A tyrosine on a strand of the target, a DUF4406 domain-containing protein, stands out in the binding site: the first light-chain loop of an antibody Fv gathers around it, while the third heavy-chain loop reaches its backbone. All structures and binding effects described here are computed, and none is measured.

Target sequence: MNRKPTIYVAGPMRGFENYNYPAFDRCSRVLRDQGWQVINPAELDRDAGKPTSTSYDFDPDNNYEDHEFMRNALKRDMVAICDDCTAIYMMSGWEKSKGANAELALARALGIKVFYEAPLPK

Starting Fv: VH: QVQLVQSGAEVKKPGSSVKVSCKASGGSISSYNISWVRQAPGQGLEWMGGIDPIYGKINYAQKFQGRVTITADESTSTAYMELSSLRSEDTAVYYCARMNIVRNGLQFWGQGTLVTVSS VL: DIVMTQSPDSLAVSLGERATINCKSSQSLVSSDGQNIFLAWYQQKPGQPPKLLIYWASTRASGVPDRFSGSGSGTDFTLTISSLQAEDVAVYYCQQSYSSPYTFGQGTKVEIK

The predicted pose of the binder on its target:
Amino acid sequence: MNRKPTIYVAGPMRGFENYNYPAFDRCSRVLRDQGWQVINPAELDRDAGKPTSTSYDFDPDNNYEDHEFMRNALKRDMVAICDDCTAIYMMSGWEKSKGANAELALARALGIKVFYEAPLPK
Amino acid sequence: QVQLVQSGAEVKKPGSSVKVSCKASGGSISSYNISWVRQAPGQGLEWMGGIDPIYGKINYAQKFQGRVTITADESTSTAYMELSSLRSEDTAVYYCARMNIVRNGLQFWGQGTLVTVSS
Amino acid sequence: DIVMTQSPDSLAVSLGERATINCKSSQSLVSSDGQNIFLAWYQQKPGQPPKLLIYWASTRASGVPDRFSGSGSGTDFTLTISSLQAEDVAVYYCQQSYSSPYTFGQGTKVEIK
């Protein structure tokens, strides 16, 4: 039985205004319009409760609540990739995101399809 | 399925402006990665600009910066390209096309709009 | 801007013979991890809009015949028509989608000899 085409959106959140959630949401909308079921970590973060730190102040190395949020979010996201996804979509800027790179490595290990957004102009 | 229908041919004088429309036949225009591409008679394709819906940016090729304006109207599912200060070398067929963001290619194209600039 | 240069500008090939079109970019079109290539090929017949043939340098779009193949990586790319048919008479364009502006090559006109 083949899984339904489900794509996970990976990309940078830390250091972007509003954790880059608007870009994740717009990417998800475009992908849904193109026929994908979409796992959007910005939606998952909102469902779990957003971080209390701003995206610029988020510091999981030195802040306990940020550390716990990061661990829980990554666990949740990795489980979704393993259980539900047939593909992963790498948003522009993924190269500098530790979370996005971890998710990409998982996707490669699982043999799911990897797709890339075109890089933004420098 | 996805169709992009453009406005009709136009004849313009030098120094004037033209606004070409591109109506999408499904979905929200805000989710379309629309590019505008022109082709002068007997010449190649030239990318003019486009909307990146993911980061909410409109990008213009430097050649057209300052003369081209790309907009969209959600209520009518229509994208627009306006080119100002027209010259005879702006005579071309103008296309809208939708990028498939997974494949990174312009998958769906409008029929083209001939704009003729002559005195 | 990334400059895309095609060769030749025109090409005449006998029916059933191989046609080869080259495209060179002024910088690499490969993602930083080496896994994606932001290069597409288009076919344009007279009076028609372009049609996407190949994406990711080598993947055929839906409905494109097997005689069309794309290859290459980095900065050097090739479109091959293994056995030219009458309906393949067209102008062919490469395009990079690596960095805005998403520039096209100048085009290669393919004709029957």
């Amino acid at each position: 039985m083949n899984r339904k085409p489900t794509i996970y959106v990976a990309g940078p959140m830390r250091g972007f205004e509003n954790y880059n959630y608007p870009a994740f949401d717009r990417c998800s909308r475009v992908l849904r319009d193109q026929g994908w079921q979409v796992i959007n970590p910005a939606e998952l973060d909102r469902d779990a409760g957003k971080p209390t730190s701003t995206s610029y102040d988020f510091d999981p190395d030195n802040n306990y609540e940020d550390h716990e949020f990061m661990r829980n979010a990554l666990k949740r996201d990795m489980v979704a990739i393993c259980d539900d996804c047939t593909a992963i979509y790498m948003m522009s800027g993924w190269e500098k995101s530790k979370g996005a790179n971890a998710e990409l490595a998982l996707a490669r290990a699982l043999g799911i399809k990897v797709f890339y957004e075109a890089p933004l102009p420098k | 399925q996805v169709q992009l229908v453009q406005s009709g041919a136009e004849v313009k004088k030098p120094g004037s402006s033209v606004k070409v429309s591109c109506k999408a036949s499904g979905g929200s225009i805000s989710s379309y990665n629309i590019s505008w591409v022109r082709q002068a008679p007997g010449q190649g394709l030239e990318w003019m600009g486009g909307i990146d819906p993911i980061y909410g940016k409109i990008n213009y090729a430097q050649k057209f910066q300052g003369r081209v304006t790309i907009t969209a109207d959600e209520s009518t599912s229509t994208a627009y390209m306006e080119l100002s200060s027209l010259r005879s070398e702006d005579t071309a067929v103008y296309y809208c096309a939708r990028m498939n963001i997974v494949r990174n290619g312009l998958q769906f194209w409008g029929q083209g709009t001939l704009v003729t600039v002559s005195s | 801007d990334i400059v895309m240069t095609q060769s030749p500008d025109s090409l005449a090939v006998s029916l059933g013979e191989r046609a080869t079109i080259n495209c060179k970019s002024s910088q690499s079109l490969v993602s930083s991890d080496g896994q994606n290539i932001f290069l597409a090929w288009y076919q344009q017949k007279p009076g028609q809009p372009p049609k996407l043939l190949i994406y990711w340098a080598s993947t055929r779009a839906s409905g494109v015949p097997d005689r069309f193949s794309g290859s290459g990586s980095g900065t050097d790319f090739t479109l091959t028509i293994s056995s030219l048919q009458a309906e393949d008479v067209a102008v062919y364009y490469c395009q990079q989608s690596y960095s805005s502006p998403y520039t096209f090559g100048q085009g290669t006109k393919v004709e029957i000899k």

Binder residues carry H: for the heavy chain or L: for the light, target residues have no prefix, and numbering is sequential along each chain. The tyrosine is Tyr116. Each mutant is built on, and compared with, the best design so far, called the reference.

L:Asp33Trp replaces a CDR-L1 aspartate that forms a salt bridge with Arg108, hydrogen-bonds to Tyr116 and lies against Trp94 and Tyr116. Carrying this mutation, the binder is predicted to be severely impaired in binding. It cannot be placed reliably on the target, plausibly because a bulky, neutral indole cannot replace the charge pair.

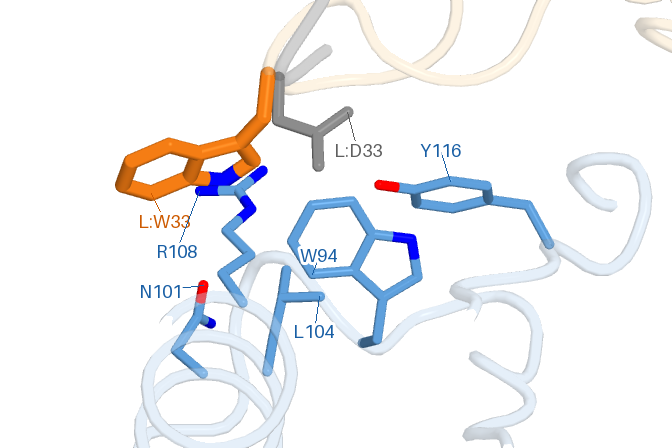
L:Asp33Trp is overlaid on the reference pose, with the old side chain gray, the new one orange and target residues, including Trp94, Arg108 and Tyr116, blue. Only one of the repeated predictions is pictured each time, with dashes for its possible hydrogen bonds; the text follows the consensus of the predictions, so the two can differ.

H:Met99Leu alters a CDR-H3 residue that only grazes Gln34. The mutation is expected to strengthen the complex, and this mutant becomes the reference. Leucine itself makes no more contact, but H:Asn100 and the backbone of H:Ile101 gain hydrogen bonds to Gln34. L:Ser32 also bonds to Glu95, while H:Pro53 loses contact with Val30. The branched, less flexible side chain may help indirectly by settling the loop against the target helix.

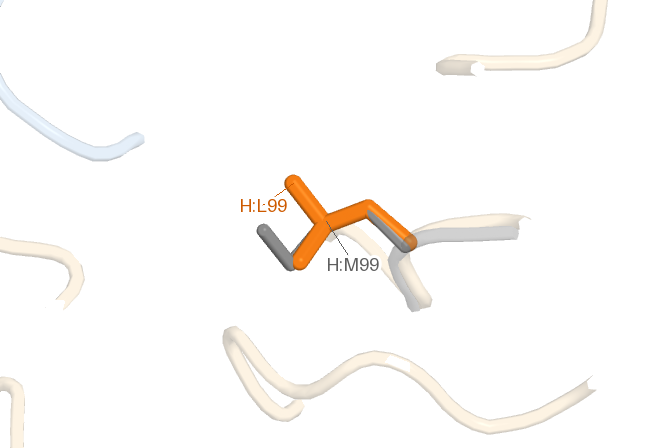
H:Met99Leu is shown with no target residue near enough to draw.

H:Ser31Tyr enlarges a CDR-H1 serine that meets Arg29, Val30 and Asp33 in the starting design but has no stable partner in the reference. In this mutant, predicted recognition of the target is far poorer. No dependable binding mode emerges, which suggests that the ring is hard to accommodate beside the helix.

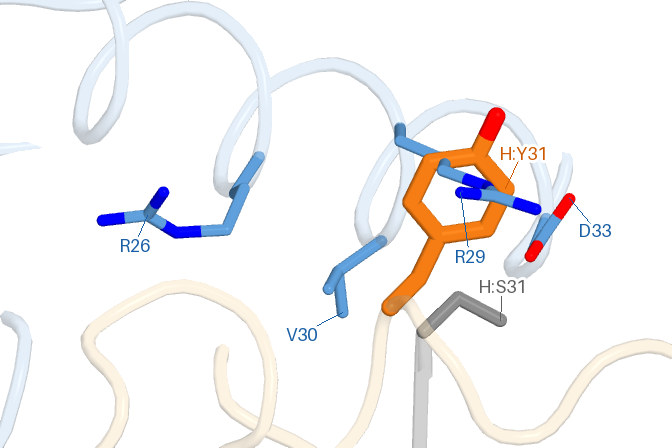
H:Ser31Tyr is overlaid on the reference pose beside Arg26, Arg29, Val30 and Asp33.

H:Ile54Trp + H:Asn59Met changes CDR-H2. The isoleucine nestles among Ala23, Cys27, Met91 and Glu117 and bonds through its backbone to Arg26, whereas the asparagine merely brushes Pro121. With both mutations, the target is predicted to find the binder a much looser partner. The modelled arrangement is too uncertain to assign contacts. Crowding by tryptophan is a likely cause, although neither mutation is tested alone.

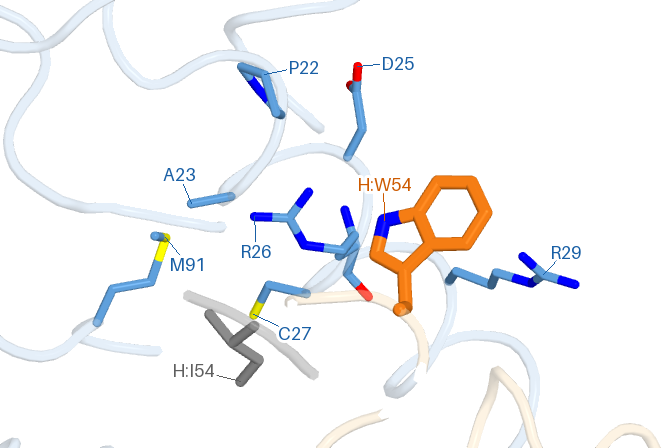
H:Ile54Trp is overlaid on the reference pose near Ala23, Arg26, Cys27 and Met91.

L:Ser31Thr adds a methyl group to a CDR-L1 residue with no persistent target contact. The computed outcome for binding is a decline. Threonine reaches Tyr116, but the hydrogen bonds from H:Asn100 and H:Ile101 to Gln34 disappear. That distant loss may outweigh the local gain, though the contacts do not show how the two are linked.

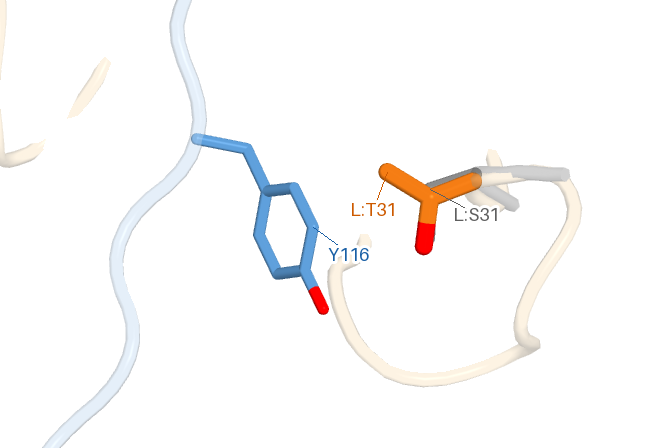
L:Ser31Thr is shown next to Tyr116.

H:Ile101Met + L:Ser32His involves both chains. The CDR-H3 isoleucine rests on Val30, Leu31 and Tyr89, with backbone hydrogen bonds to Gln34 and Tyr89, and the CDR-L1 serine bonds to Glu95. Together the mutations are predicted to make the Fv bind far worse. Its position on the target is left unresolved. Flexible methionine may fit the hydrophobic patch poorly, or histidine may disrupt the serine's polar contact.

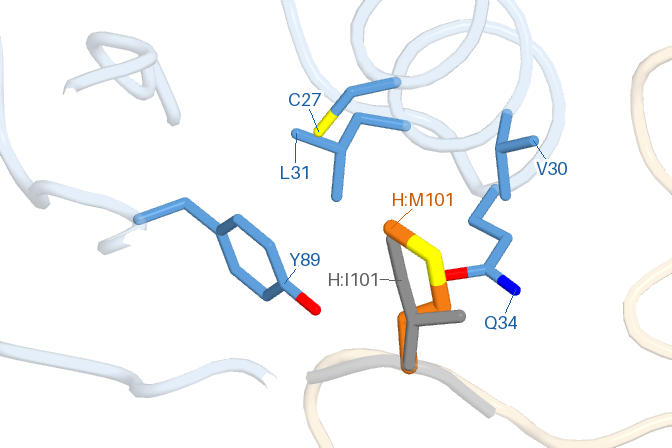
H:Ile101Met is shown among Cys27, Val30, Leu31, Gln34 and Tyr89.

H:Tyr55Phe removes the hydroxyl from a CDR-H2 tyrosine that contacts Ala23, Met91, Glu117 and Leu120 and hydrogen-bonds to the Ser92 backbone. With phenylalanine here, the binder is greatly impaired in modelled binding. No well-defined complex results. Since the ring is retained, the hydroxyl and its bond to Ser92 probably anchor this loop.

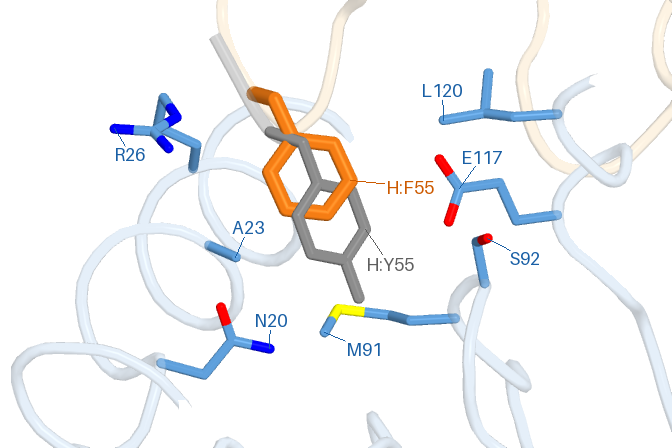
H:Tyr55Phe is overlaid on the reference pose near Asn20, Ala23, Met91, Ser92 and Glu117.

L:Asp33Tyr + L:Ser100Thr replaces the aspartate that engages Arg108, Trp94 and Tyr116, along with a CDR-L3 serine in glancing contact with Pro121. The pair is expected to weaken the complex. Tyrosine keeps only the Trp94 contact, and threonine remains peripheral. Hydrogen bonds appear from H:Tyr55 to Glu117 and from the H:Leu99 backbone to Gln34, but H:Tyr55 loses Met91 and Ser92, and H:Ile54 loses Glu117. As with tryptophan at this position, the missing salt bridge is a reasonable suspect.

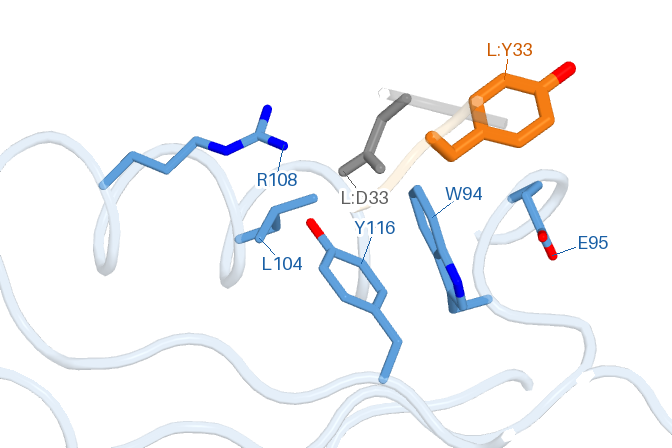
L:Asp33Tyr is shown with Trp94, Glu95, Leu104, Arg108 and Tyr116.

L:Tyr98Val shrinks a CDR-L3 side chain that leans on Pro119. Predicted recognition of the target is about equal to that of the reference, and the mutation is not retained. Valine only skims Ala118 and Pro119. The bonds from H:Asn100 to Gln34 and from L:Ser32 to Glu95 also lapse, as does the contact of L:Asp33 with Trp94. The ring appears dispensable, though the contacts do not explain why these losses cost so little.

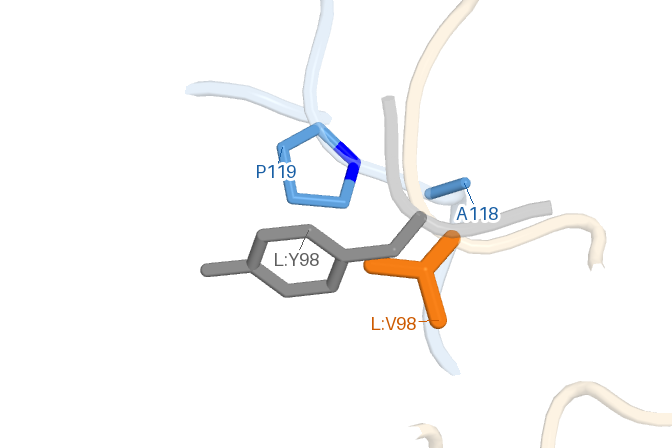
L:Tyr98Val is shown beside Ala118 and Pro119.

L:Gln35Glu puts a negative charge on a CDR-L1 residue lying against Tyr116. The target is predicted to find this mutant a tighter partner, and it becomes the reference. Glutamate touches both Val114 and Tyr116, L:Asn36 bonds to the Val114 backbone, L:Ser31 meets Tyr116, and L:Asp33 adds close contact with Arg108. In exchange, H:Tyr55 loses Leu120, H:Asn104 its bond to the Tyr116 backbone, and L:Ser32 its bond to Glu95. Attraction toward nearby Arg108 may seat the loop along the strand, although the glutamate shows no salt bridge of its own.

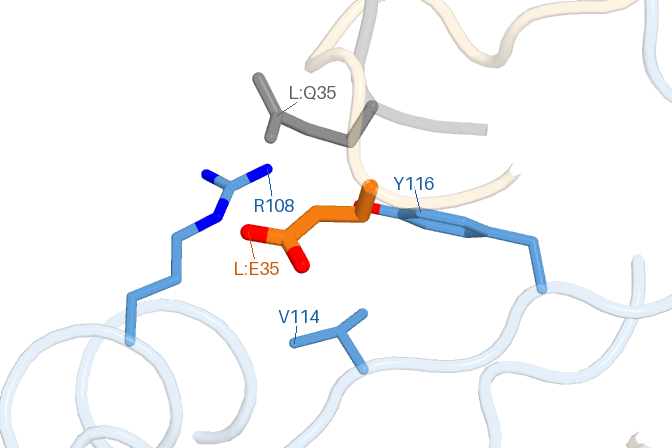
L:Gln35Glu is shown with Arg108, Val114 and Tyr116.

H:Ser31Tyr + L:Ser100Leu replaces two serines. The first now contacts Arg29 and hydrogen-bonds to the target's Asp33, and the second scarcely reaches Pro119. The computed result is a steep decline in binding. Tyrosine lies against Arg26 and Arg29 and bonds to the latter, leucine meets Pro119, H:Tyr32 gains Val30 and Asp33, and the L:Glu35 backbone bonds to Lys113. However, the backbone bonds from H:Ile54 to Arg26 and from H:Ile101 to Gln34 are lost, along with the packing of H:Asn100 against Gln34. The new contacts seem to come at the expense of the heavy chain's fit along the helix.

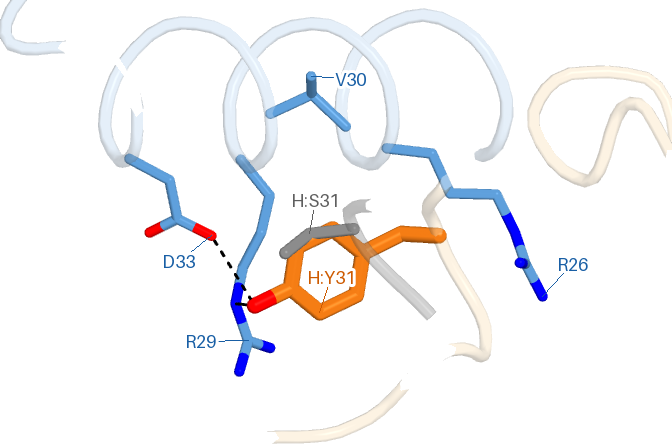
H:Ser31Tyr in the double mutant is shown with Arg26, Arg29, Val30 and Asp33.

H:Ser31Tyr is next made alone on the same reference, again replacing the serine that meets Arg29 and Asp33. It is predicted to make the Fv bind worse. Tyrosine keeps the Arg29 contact but not the bond to Asp33, and while H:Ile54 gains Tyr89, H:Pro53 loses its backbone bond to Arg26. Every mutant with this tyrosine falls behind its reference, consistent with a preference for a small polar residue here.

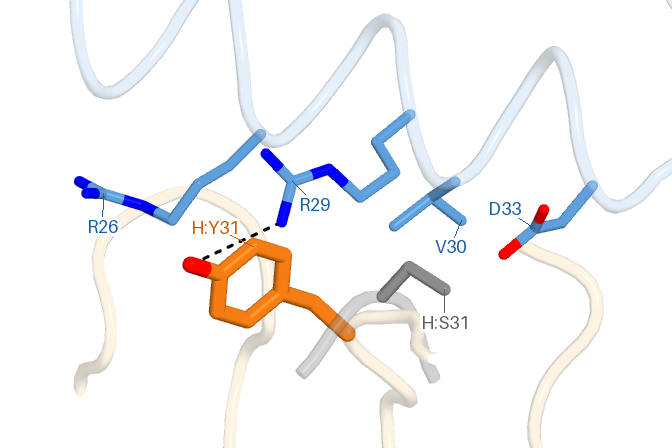
H:Ser31Tyr alone is shown with Arg26, Arg29, Val30 and Asp33.

H:Asn100His exchanges a CDR-H3 residue that both touches and hydrogen-bonds to Gln34. Carrying histidine, the binder is impaired in predicted binding. Both local interactions survive and L:Tyr102 gains Pro119, but neighbouring H:Ile101 loses its backbone bond to Gln34. The larger ring may nudge the loop out of position.

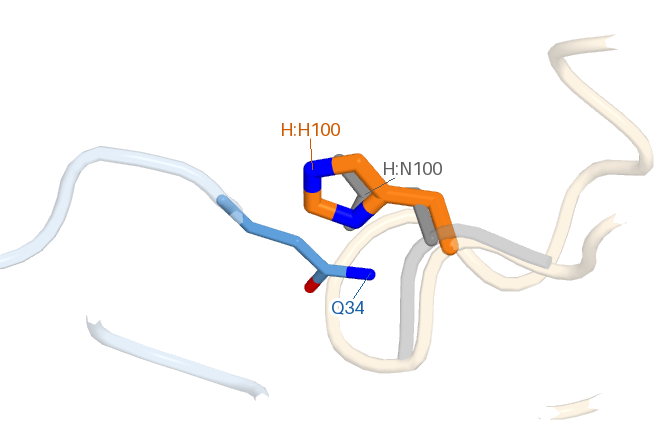
H:Asn100His is shown beside Gln34.

L:Ser31Thr + L:Ser99Gly alters a CDR-L1 serine now resting on Tyr116 and a CDR-L3 serine at the fringe of Pro119. The pair is expected to strengthen the complex, and both mutations enter the reference. Threonine keeps the Tyr116 contact and glycine stays marginal, while L:Ser100 settles against Pro119. L:Asp33 packs less closely with Arg108 but retains the salt bridge. Because threonine alone is unfavorable in an earlier reference, the gain may reflect backbone freedom from glycine, the presence of L:Glu35, or a combined effect.

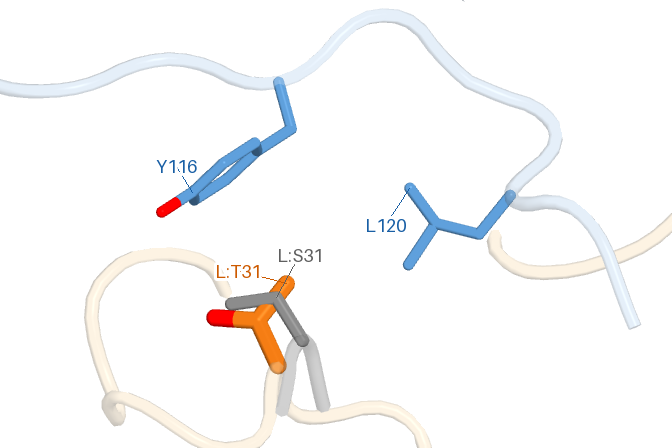
L:Ser31Thr in the double mutant is shown with Tyr116 and Leu120.

The best design overall carries H:Met99Leu + L:Ser31Thr + L:Gln35Glu + L:Ser99Gly. It is predicted to bind far better than the starting Fv, and its interface is modelled with confidence.

Final Fv: VH: QVQLVQSGAEVKKPGSSVKVSCKASGGSISSYNISWVRQAPGQGLEWMGGIDPIYGKINYAQKFQGRVTITADESTSTAYMELSSLRSEDTAVYYCARLNIVRNGLQFWGQGTLVTVSS VL: DIVMTQSPDSLAVSLGERATINCKSSQSLVTSDGENIFLAWYQQKPGQPPKLLIYWASTRASGVPDRFSGSGSGTDFTLTISSLQAEDVAVYYCQQSYGSPYTFGQGTKVEIK

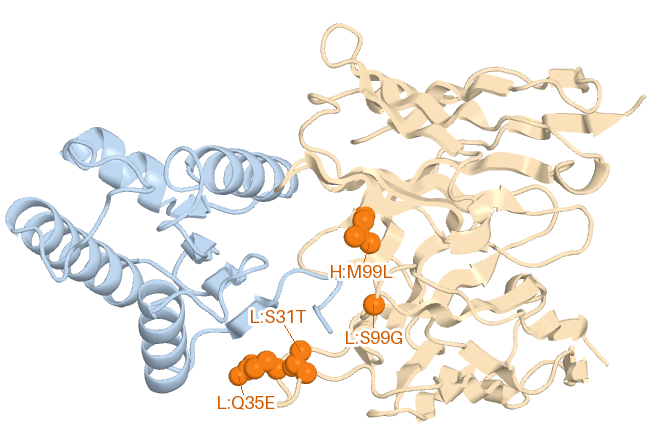
The whole final complex is shown with the target pale blue, the binder pale orange and side chains that differ from the start as orange spheres.

The predictions favor a binder that holds the target's helix with its heavy chain and the Tyr116 strand with its light chain. On the heavy side, they favor branched hydrophobic residues at H:54 and H:101, although replacements there are tested only in pairs, and a tyrosine at H:55 to bond to the Ser92 backbone. A small serine at H:31 suits the helix face, and leucine at H:99 with asparagine at H:100 supports hydrogen bonding to Gln34. On the light side, they favor acidic residues: aspartate at L:33 for Arg108 and Tyr116, and glutamate at L:35 beside Val114. CDR-L3 appears more permissive, accepting valine at L:98 and, alongside threonine at L:31, glycine at L:99. The changes to avoid are large aromatic residues at H:31, H:54 and L:33, histidine at H:100, removal of the H:Tyr55 hydroxyl, and added contacts that cost the heavy chain its backbone hydrogen bonds to Arg26 and Gln34.